# Substitutions in an antibody Fv against a Nocardia HIT family protein

The target is a HIT family protein from Nocardia: MVLADELVVVTHRPAQGDWVRPGYLFVEPRRHAATLDRLDDTETIAFARTVRSSISALRQVLEPAHVFTFVAGLSIAGVHLHQHVLTRPVGTARDVAWHNADSPDAPQIHASELDGLCTELAAAMSD

The starting Fv, numbered sequentially along each chain: VH: QVQLQESGPGLVKPSETLSLTCAVSGYSISSGFDWGWIRQPPGKGLEWIGSIDERAKLTYNPSLKSRVTISVDTSKNQFSLKLSSVTAADTAVYYCAGEVEIEEPSLNWGQGTLVTVSS VL: QSVLTQPPSVSAAPGQKVTISCSGSSSNIGEWFVSWYQQLPGTAPKRLIYDDSERASGIPDRFSGSKSGTSATLGITGLQTGDEADYYCGTEDDDGNAVFGGGTKLEIK

This is the structural model for those sequences.
Amino acid sequence: MVLADELVVVTHRPAQGDWVRPGYLFVEPRRHAATLDRLDDTETIAFARTVRSSISALRQVLEPAHVFTFVAGLSIAGVHLHQHVLTRPVGTARDVAWHNADSPDAPQIHASELDGLCTELAAAMSD
Amino acid sequence: QVQLQESGPGLVKPSETLSLTCAVSGYSISSGFDWGWIRQPPGKGLEWIGSIDERAKLTYNPSLKSRVTISVDTSKNQFSLKLSSVTAADTAVYYCAGEVEIEEPSLNWGQGTLVTVSS
Amino acid sequence: QSVLTQPPSVSAAPGQKVTISCSGSSSNIGEWFVSWYQQLPGTAPKRLIYDDSERASGIPDRFSGSKSGTSATLGITGLQTGDEADYYCGTEDDDGNAVFGGGTKLEIK
């Protein structure tokens, strides 16, 4: 968990065993909605501001080469779209696709450091 | 080529825990969008049991939620189902399934494994 | 009882066409996207249609999907004996559950 309020939730992609590649966030409305055009104005403003703050926090804390955002995913029975906010680290090989967060050379931190990273990102989002 | 394979005991005694594992090959579980379990009692329809998505968010069928645990082991590229306190009503073919994207959306199913609950 | 209602069976002759209905509510089909699955005897299901009307890879255009309000329809034209199978609709609901119809047996007579 990075941040949650009444309207929006921000989480970091979970660790994979002992290691995690830092700088992959999910931003979601708290209300379960099929697509983002189903949000009311208050929810839309809160969501958009949170995506903006997440990008700024990632840039401040991790100093990536780029930050990408996209909505993707299908579920077993239907639509399962989520807002992804993904960093591309400095020095990533040119042939690594922009949506590929699992490059073998991507920086990693130990899973025990993930809570500290989330706290740091949350603090950066409040600025 | 993405392949899913169920494994586990085919016979479970009433009141015990049904435990199945789905091994995923040809694709990393952490890169997929949804990984889940569906069952089908003999001669009956499909029933979704639960799933875990790329955020590690778990969603369980409300009718089963008190008895179901789904977990992922990314180091083994596997995900698992435990269903506690089984009865004869839990006799079914159990499928694992995963939604991935290689060049286009692709829903992949295991071949299914029959689990019989009998004393 | 299935959350989504399908007829238990439909039948038609080879070369004919058939439709299979799937009735739901505003909290599932009305707000969420529908998929259709074919299950041949003794096999795992396979997805025919996703996103209400998009054919999955390798699915011939004689299979079609549509949605109106809280109901969805699978259409199959040019029926072949190999189409004899069980057909399921599925969708998500407002709580994030996957829900399926009870299934429709297609008989080719």

All structures here are modelled, and their binding effects are predicted rather than measured.

Mutant 1. Bottom line on heavy Glu54 to Tyr, light Ser35 to His and light Asp95 to Leu: poorer predicted binding. In CDR-H2, Tyr54 hydrogen-bonds to the target's Glu28 and His82 but gives up the glutamate's bond to His84. Light His35 keeps a bond to the backbone of target Ala77, while light Leu95 finds no steady partner. The starting design remains the parent.

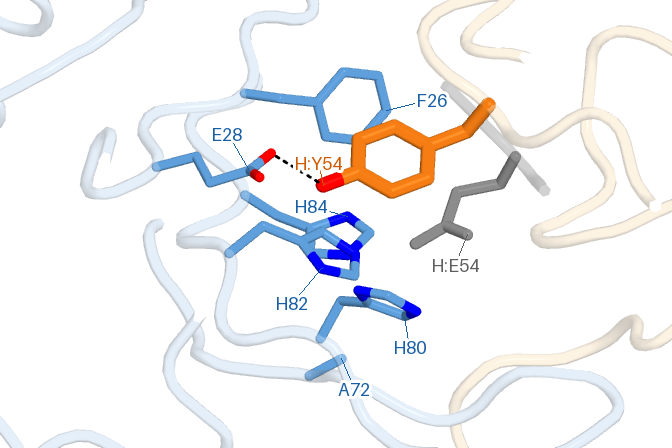
Heavy Glu54 to Tyr near target Glu28, His82 and His84, with the old side chain gray, the new one orange and target residues blue. Each close-up shows one of several predicted models, with close polar atoms joined by dashes; the description keeps to bonds found in a majority of the models.

Mutant 2. In simulations of the complex, the variant with heavy Ser30 to Ile and light Trp32 to Tyr is predicted to bind more favorably than the parent. Heavy Ile30, in CDR-H1, trades hydrogen bonds for nonpolar contact along the target's Arg13, Pro14 and Gln16. Light Tyr32, in CDR-L1, stays against target His32 and Ala34 and adds a bond to the His32 backbone. Either could explain the gain, and both carry forward.

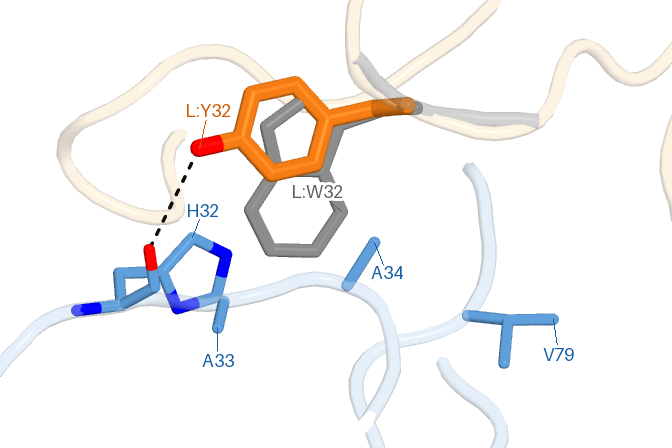
Light Trp32 to Tyr beside target His32, Ala33 and Ala34.

Mutant 3. Changing heavy Glu54 to Arg and heavy Ala56 to Phe leaves the predicted hold on the target far looser. Arg54 reaches the target's Tyr24, but loses the hydrogen bonds to His82 and His84 and brings positive charge near Arg13, a plausible cost. Phe56 settles against target Pro14 and Gln16. The parent stays.

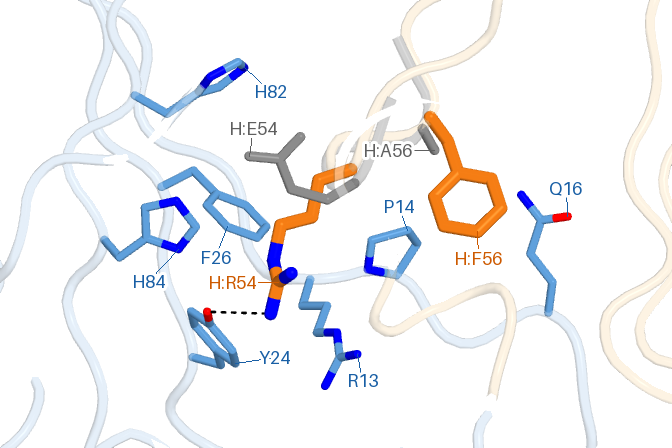
Heavy Glu54 to Arg and Ala56 to Phe among target Arg13, Pro14, Tyr24, His82 and His84.

Mutant 4. Bottom line on light Tyr32 to Trp and light Glu92 to Asp: weaker modelled binding. Trp32 cannot supply the tyrosine's bond to the backbone of target His32. In CDR-L3, the shorter Asp92 still bonds to the target's Ser75 and His80 but no longer reaches His32. Losing those links to His32 may be the problem, and neither substitution is kept.

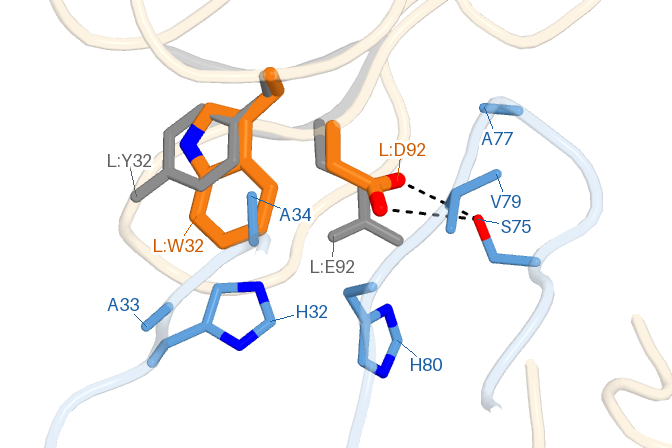
Light Glu92 to Asp and Tyr32 to Trp around target His32, Ser75 and His80.

Mutant 5. The variant with heavy Phe33 to Leu and heavy Pro105 to Tyr is expected, from simulations, to bind less favorably than the parent. Phe33 only grazes the target's Ala72, Gly73, Leu74 and His84; Leu33 leans on Leu74, as both residues at heavy 105 do. Heavy Glu54 also loses target His84, so the phenylalanine may support its neighbors. The parent is unchanged.

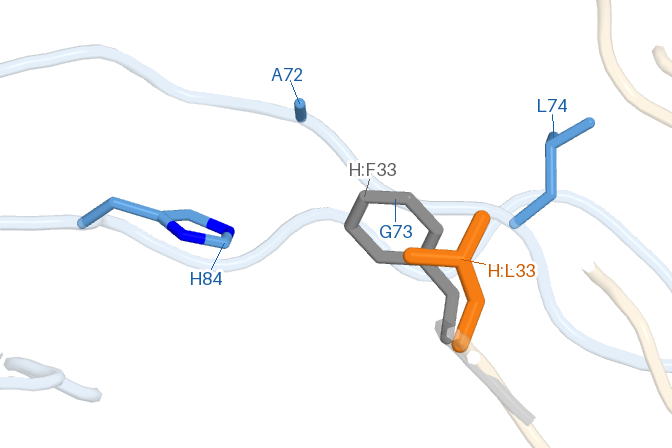
Heavy Phe33 to Leu near target Ala72, Leu74 and His84.

Mutant 6. Heavy Ala97 to Ile with heavy Glu103 to Asp loosens the predicted grip. At the base of CDR-H3, Ile97 presses against the target's Ile76, but heavy Ile38 loses that same partner, suggesting that the extra bulk merely displaces a contact. Asp103 gives up a faint touch on target His99. Both are dropped.

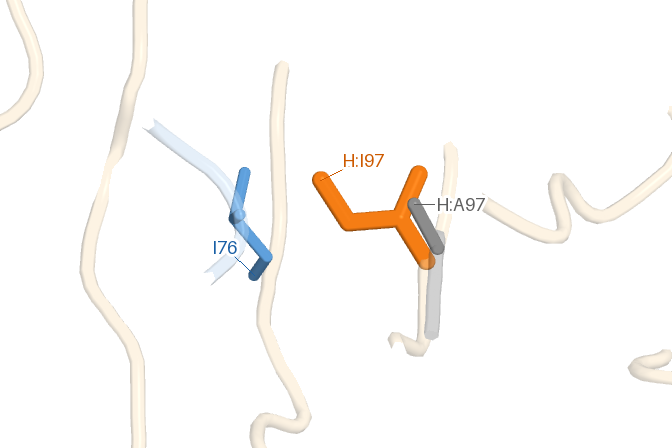
Heavy Ala97 to Ile next to target Ile76.

Mutant 7. Bottom line on heavy Arg55 to Phe and heavy Glu99 to Gln: poorer computed binding. Phe55 covers much the same target surface but cannot form arginine's salt bridge with Glu28, which now also has the like-charged heavy Asp53 nearby. Gln99 preserves contact with target Leu74 and Ser75, making the lost charge pair the likelier cause. The parent stands.

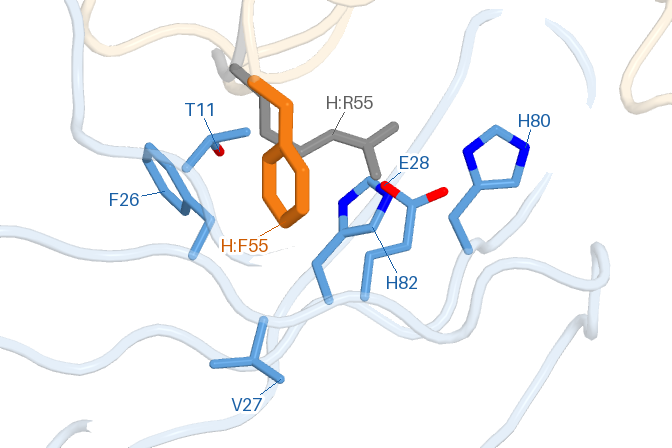
Heavy Arg55 to Phe beside target Phe26, Glu28 and His82.

Mutant 8. In simulations, the variant with heavy Asp34 to Thr and light Asp94 to Glu is predicted to bind about as favorably as the parent. Thr34 still rests against the target's Ser75 and Ile76, and its backbone hydrogen-bond partner shifts from Ile76 to Leu74, apparently an even trade. Light 94 only brushes target His32 either way. The parent is retained.

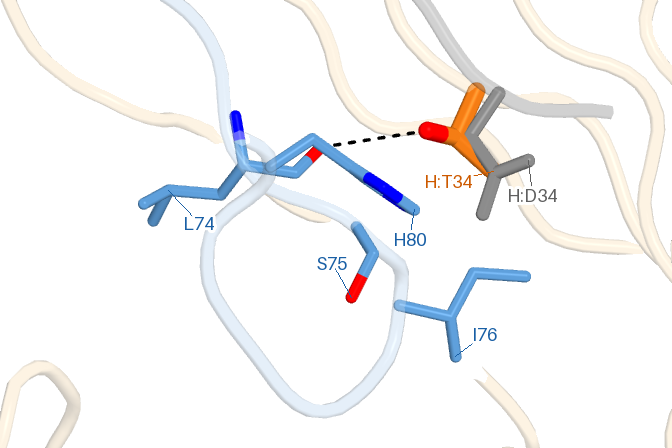
Heavy Asp34 to Thr along target Leu74, Ser75 and Ile76.

Mutant 9. Heavy Asp34 to Ser with heavy Pro105 to Asp leaves the modelled hold looser. Ser34 keeps the target's Ser75 but loses Ile76 and, unlike threonine, makes no replacement backbone bond. Asp105 abandons proline's nonpolar contact with target Leu74. Both thin out the contacts with this loop, and neither is kept.

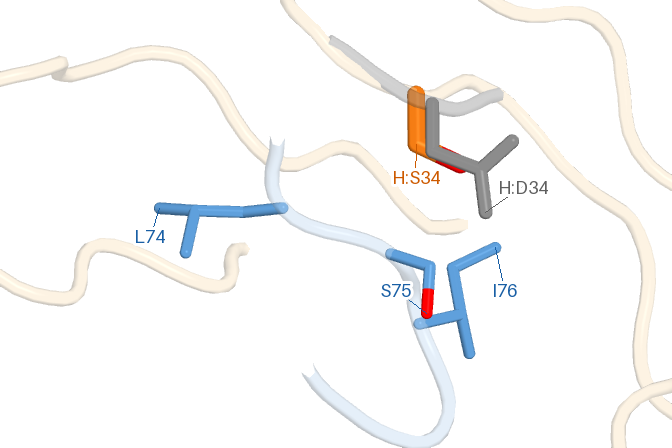
Heavy Asp34 to Ser near target Leu74, Ser75 and Ile76.

Mutant 10. Bottom line on heavy Ser31 to Asn, heavy Phe33 to Leu and light Ala56 to Pro: weaker predicted binding. Heavy 31 switches its hydrogen bond from the target's Asp102 to Arg13. Leu33 again turns to target Leu74, and heavy Glu54 again loses close contact with His84. Light 56 has no steady target contact before or after. The parent stays.

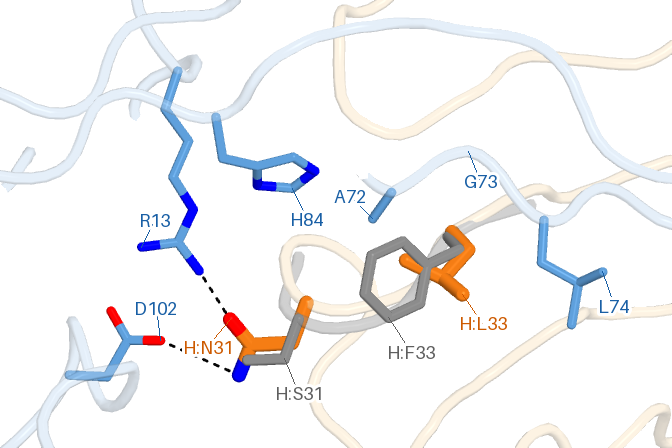
Heavy Ser31 to Asn and Phe33 to Leu with target Arg13, Leu74, His84 and Asp102.

Mutant 11. In simulations, the variant with heavy Ala56 to Phe and heavy Glu103 to Pro shows more favorable computed binding than the parent. Phe56 lies against the target's Pro14, which alanine hardly reaches, and aromatic rings suit proline surfaces. Pro103 only skims target His99, as glutamate does, though it may stiffen CDR-H3. Their shares are unresolved, and both join the parent.

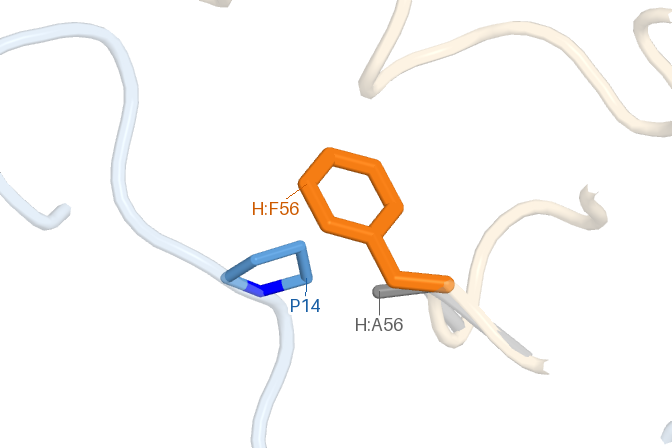
Heavy Ala56 to Phe beside target Pro14.

Mutant 12. Together, heavy Glu54 to Arg, light Glu92 to Leu and light Ala98 to Ser leave the predicted hold much looser. Heavy Arg54 exchanges bonds to the target's His82 and His84 for bonds to Tyr24 and the His99 backbone, while sitting near the positive Arg13. Light Leu92 forfeits hydrogen bonds to target His32, Ser75 and His80, and light Ser98 nestles against Ala77. None is adopted.

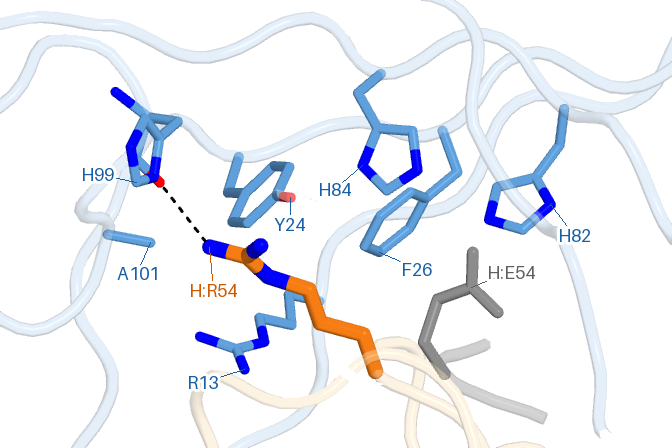
Heavy Glu54 to Arg among target Arg13, Tyr24, His82, His84 and His99.

Mutant 13. Bottom line on light Glu92 to Leu and light Ala98 to Ser: poorer modelled binding. Leu92 touches the target's Gly78, Val79 and His80, which probably cannot repay glutamate's lost hydrogen bonds. Ser98 scarcely meets target Ala77. The drop is smaller than in mutant 12, so heavy Arg54 adds a penalty in that setting. The parent holds.

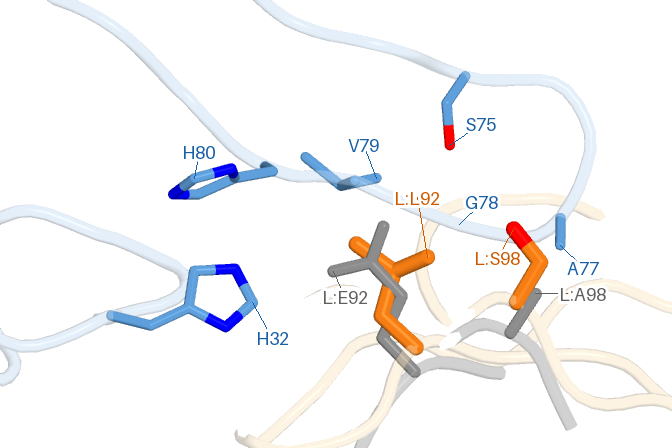
Light Glu92 to Leu and Ala98 to Ser near target His32, Ser75, Ala77 and His80.

Mutant 14. In simulations, the variant with heavy Phe33 to Leu and light Tyr50 to Arg is predicted to bind far less favorably than the parent. Leu33 leaves the target's Ala72 and His84 for Leu74. In the light framework, Arg50 all but loses tyrosine's contact with that same leucine, a hydrophobic partner ill suited to a charge. Both are discarded.

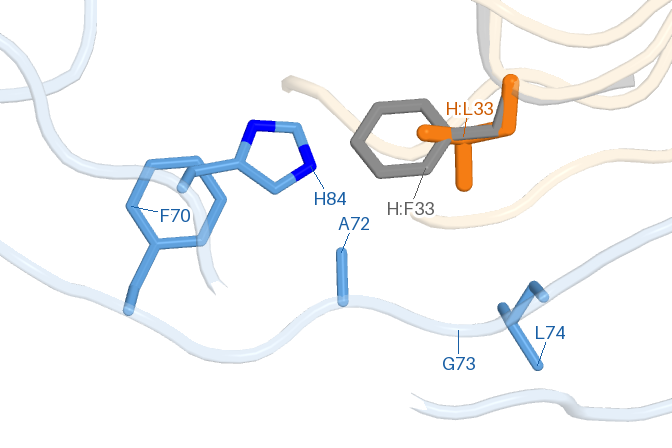
Heavy Phe33 to Leu among target Ala72, Leu74 and His84.

Mutant 15. Heavy Ser31 to Asn, heavy Glu54 to Arg and light Ala98 to Ser leave the predicted hold tighter. Heavy Asn31 moves from the target's Arg13 and Asp102 to bond with Asn100 and the Ala101 backbone. Heavy Arg54 bonds to target Tyr24 and the His99 backbone, still near Arg13, while light Ser98 hardly touches Ala77. Unlike mutant 12, this design has heavy Asn31 and keeps light Glu92, so arginine's value seems to depend on its company. All three carry forward.

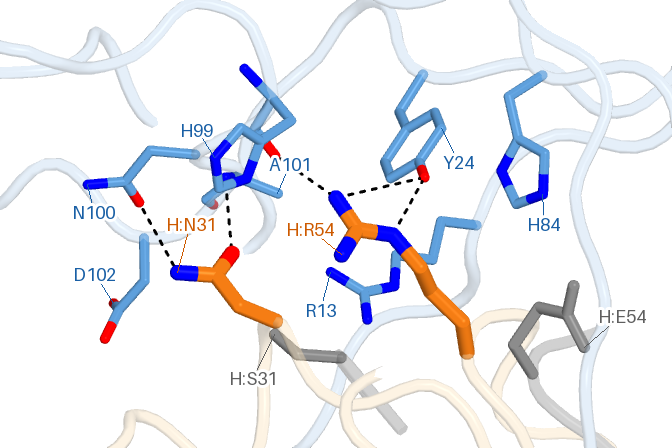
Heavy Glu54 to Arg and Ser31 to Asn with target Arg13, Tyr24, His99, Asn100 and Ala101.

Mutant 15 is the best design overall, with a confidently modelled interface and far better predicted binding than the start. It carries heavy Ile30, Asn31, Arg54, Phe56 and Pro103, plus light Tyr32 and Ser98.

Its sequence: VH: QVQLQESGPGLVKPSETLSLTCAVSGYSIINGFDWGWIRQPPGKGLEWIGSIDRRFKLTYNPSLKSRVTISVDTSKNQFSLKLSSVTAADTAVYYCAGEVEIPEPSLNWGQGTLVTVSS VL: QSVLTQPPSVSAAPGQKVTISCSGSSSNIGEYFVSWYQQLPGTAPKRLIYDDSERASGIPDRFSGSKSGTSATLGITGLQTGDEADYYCGTEDDDGNSVFGGGTKLEIK

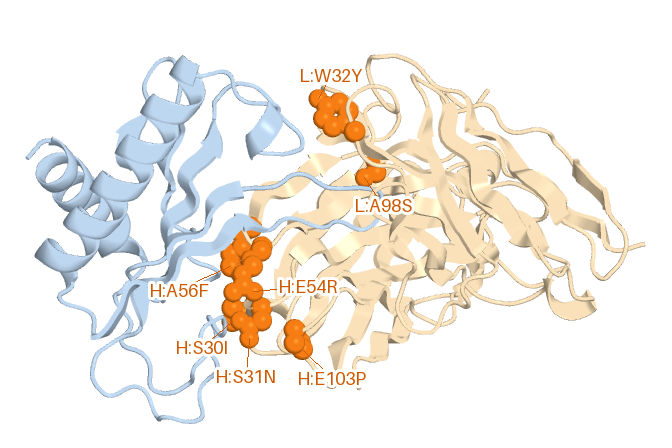
The final complex, with the target pale blue, the binder pale orange and side chains that differ from the start as orange spheres.

What does this target want? The predictions favor enclosing its Leu74 to Ile76 loop with nonpolar surfaces from heavy Ile38, Pro105 and Leu107 and light Tyr50, plus a backbone hydrogen bond from Asp or Thr at heavy 34. They favor a positive heavy 55 opposite target Glu28, a long polar glutamate at light 92 by Ser75, and aromatics at heavy 33, heavy 56 and light 32, facing Ala72, Pro14 and Ala34 respectively. Heavy 54 suits Glu against the target's histidines, while Arg succeeds only in the design that also has heavy Asn31 engaging target Asn100 and Ala101.

Since substitutions come in groups, individual verdicts are inferences. Still, the predictions argue against leucine at heavy 33, extra bulk at heavy 97, new charges at heavy 105 or light 50, and trading the polar contacts of heavy 55 or light 92 for hydrophobic ones.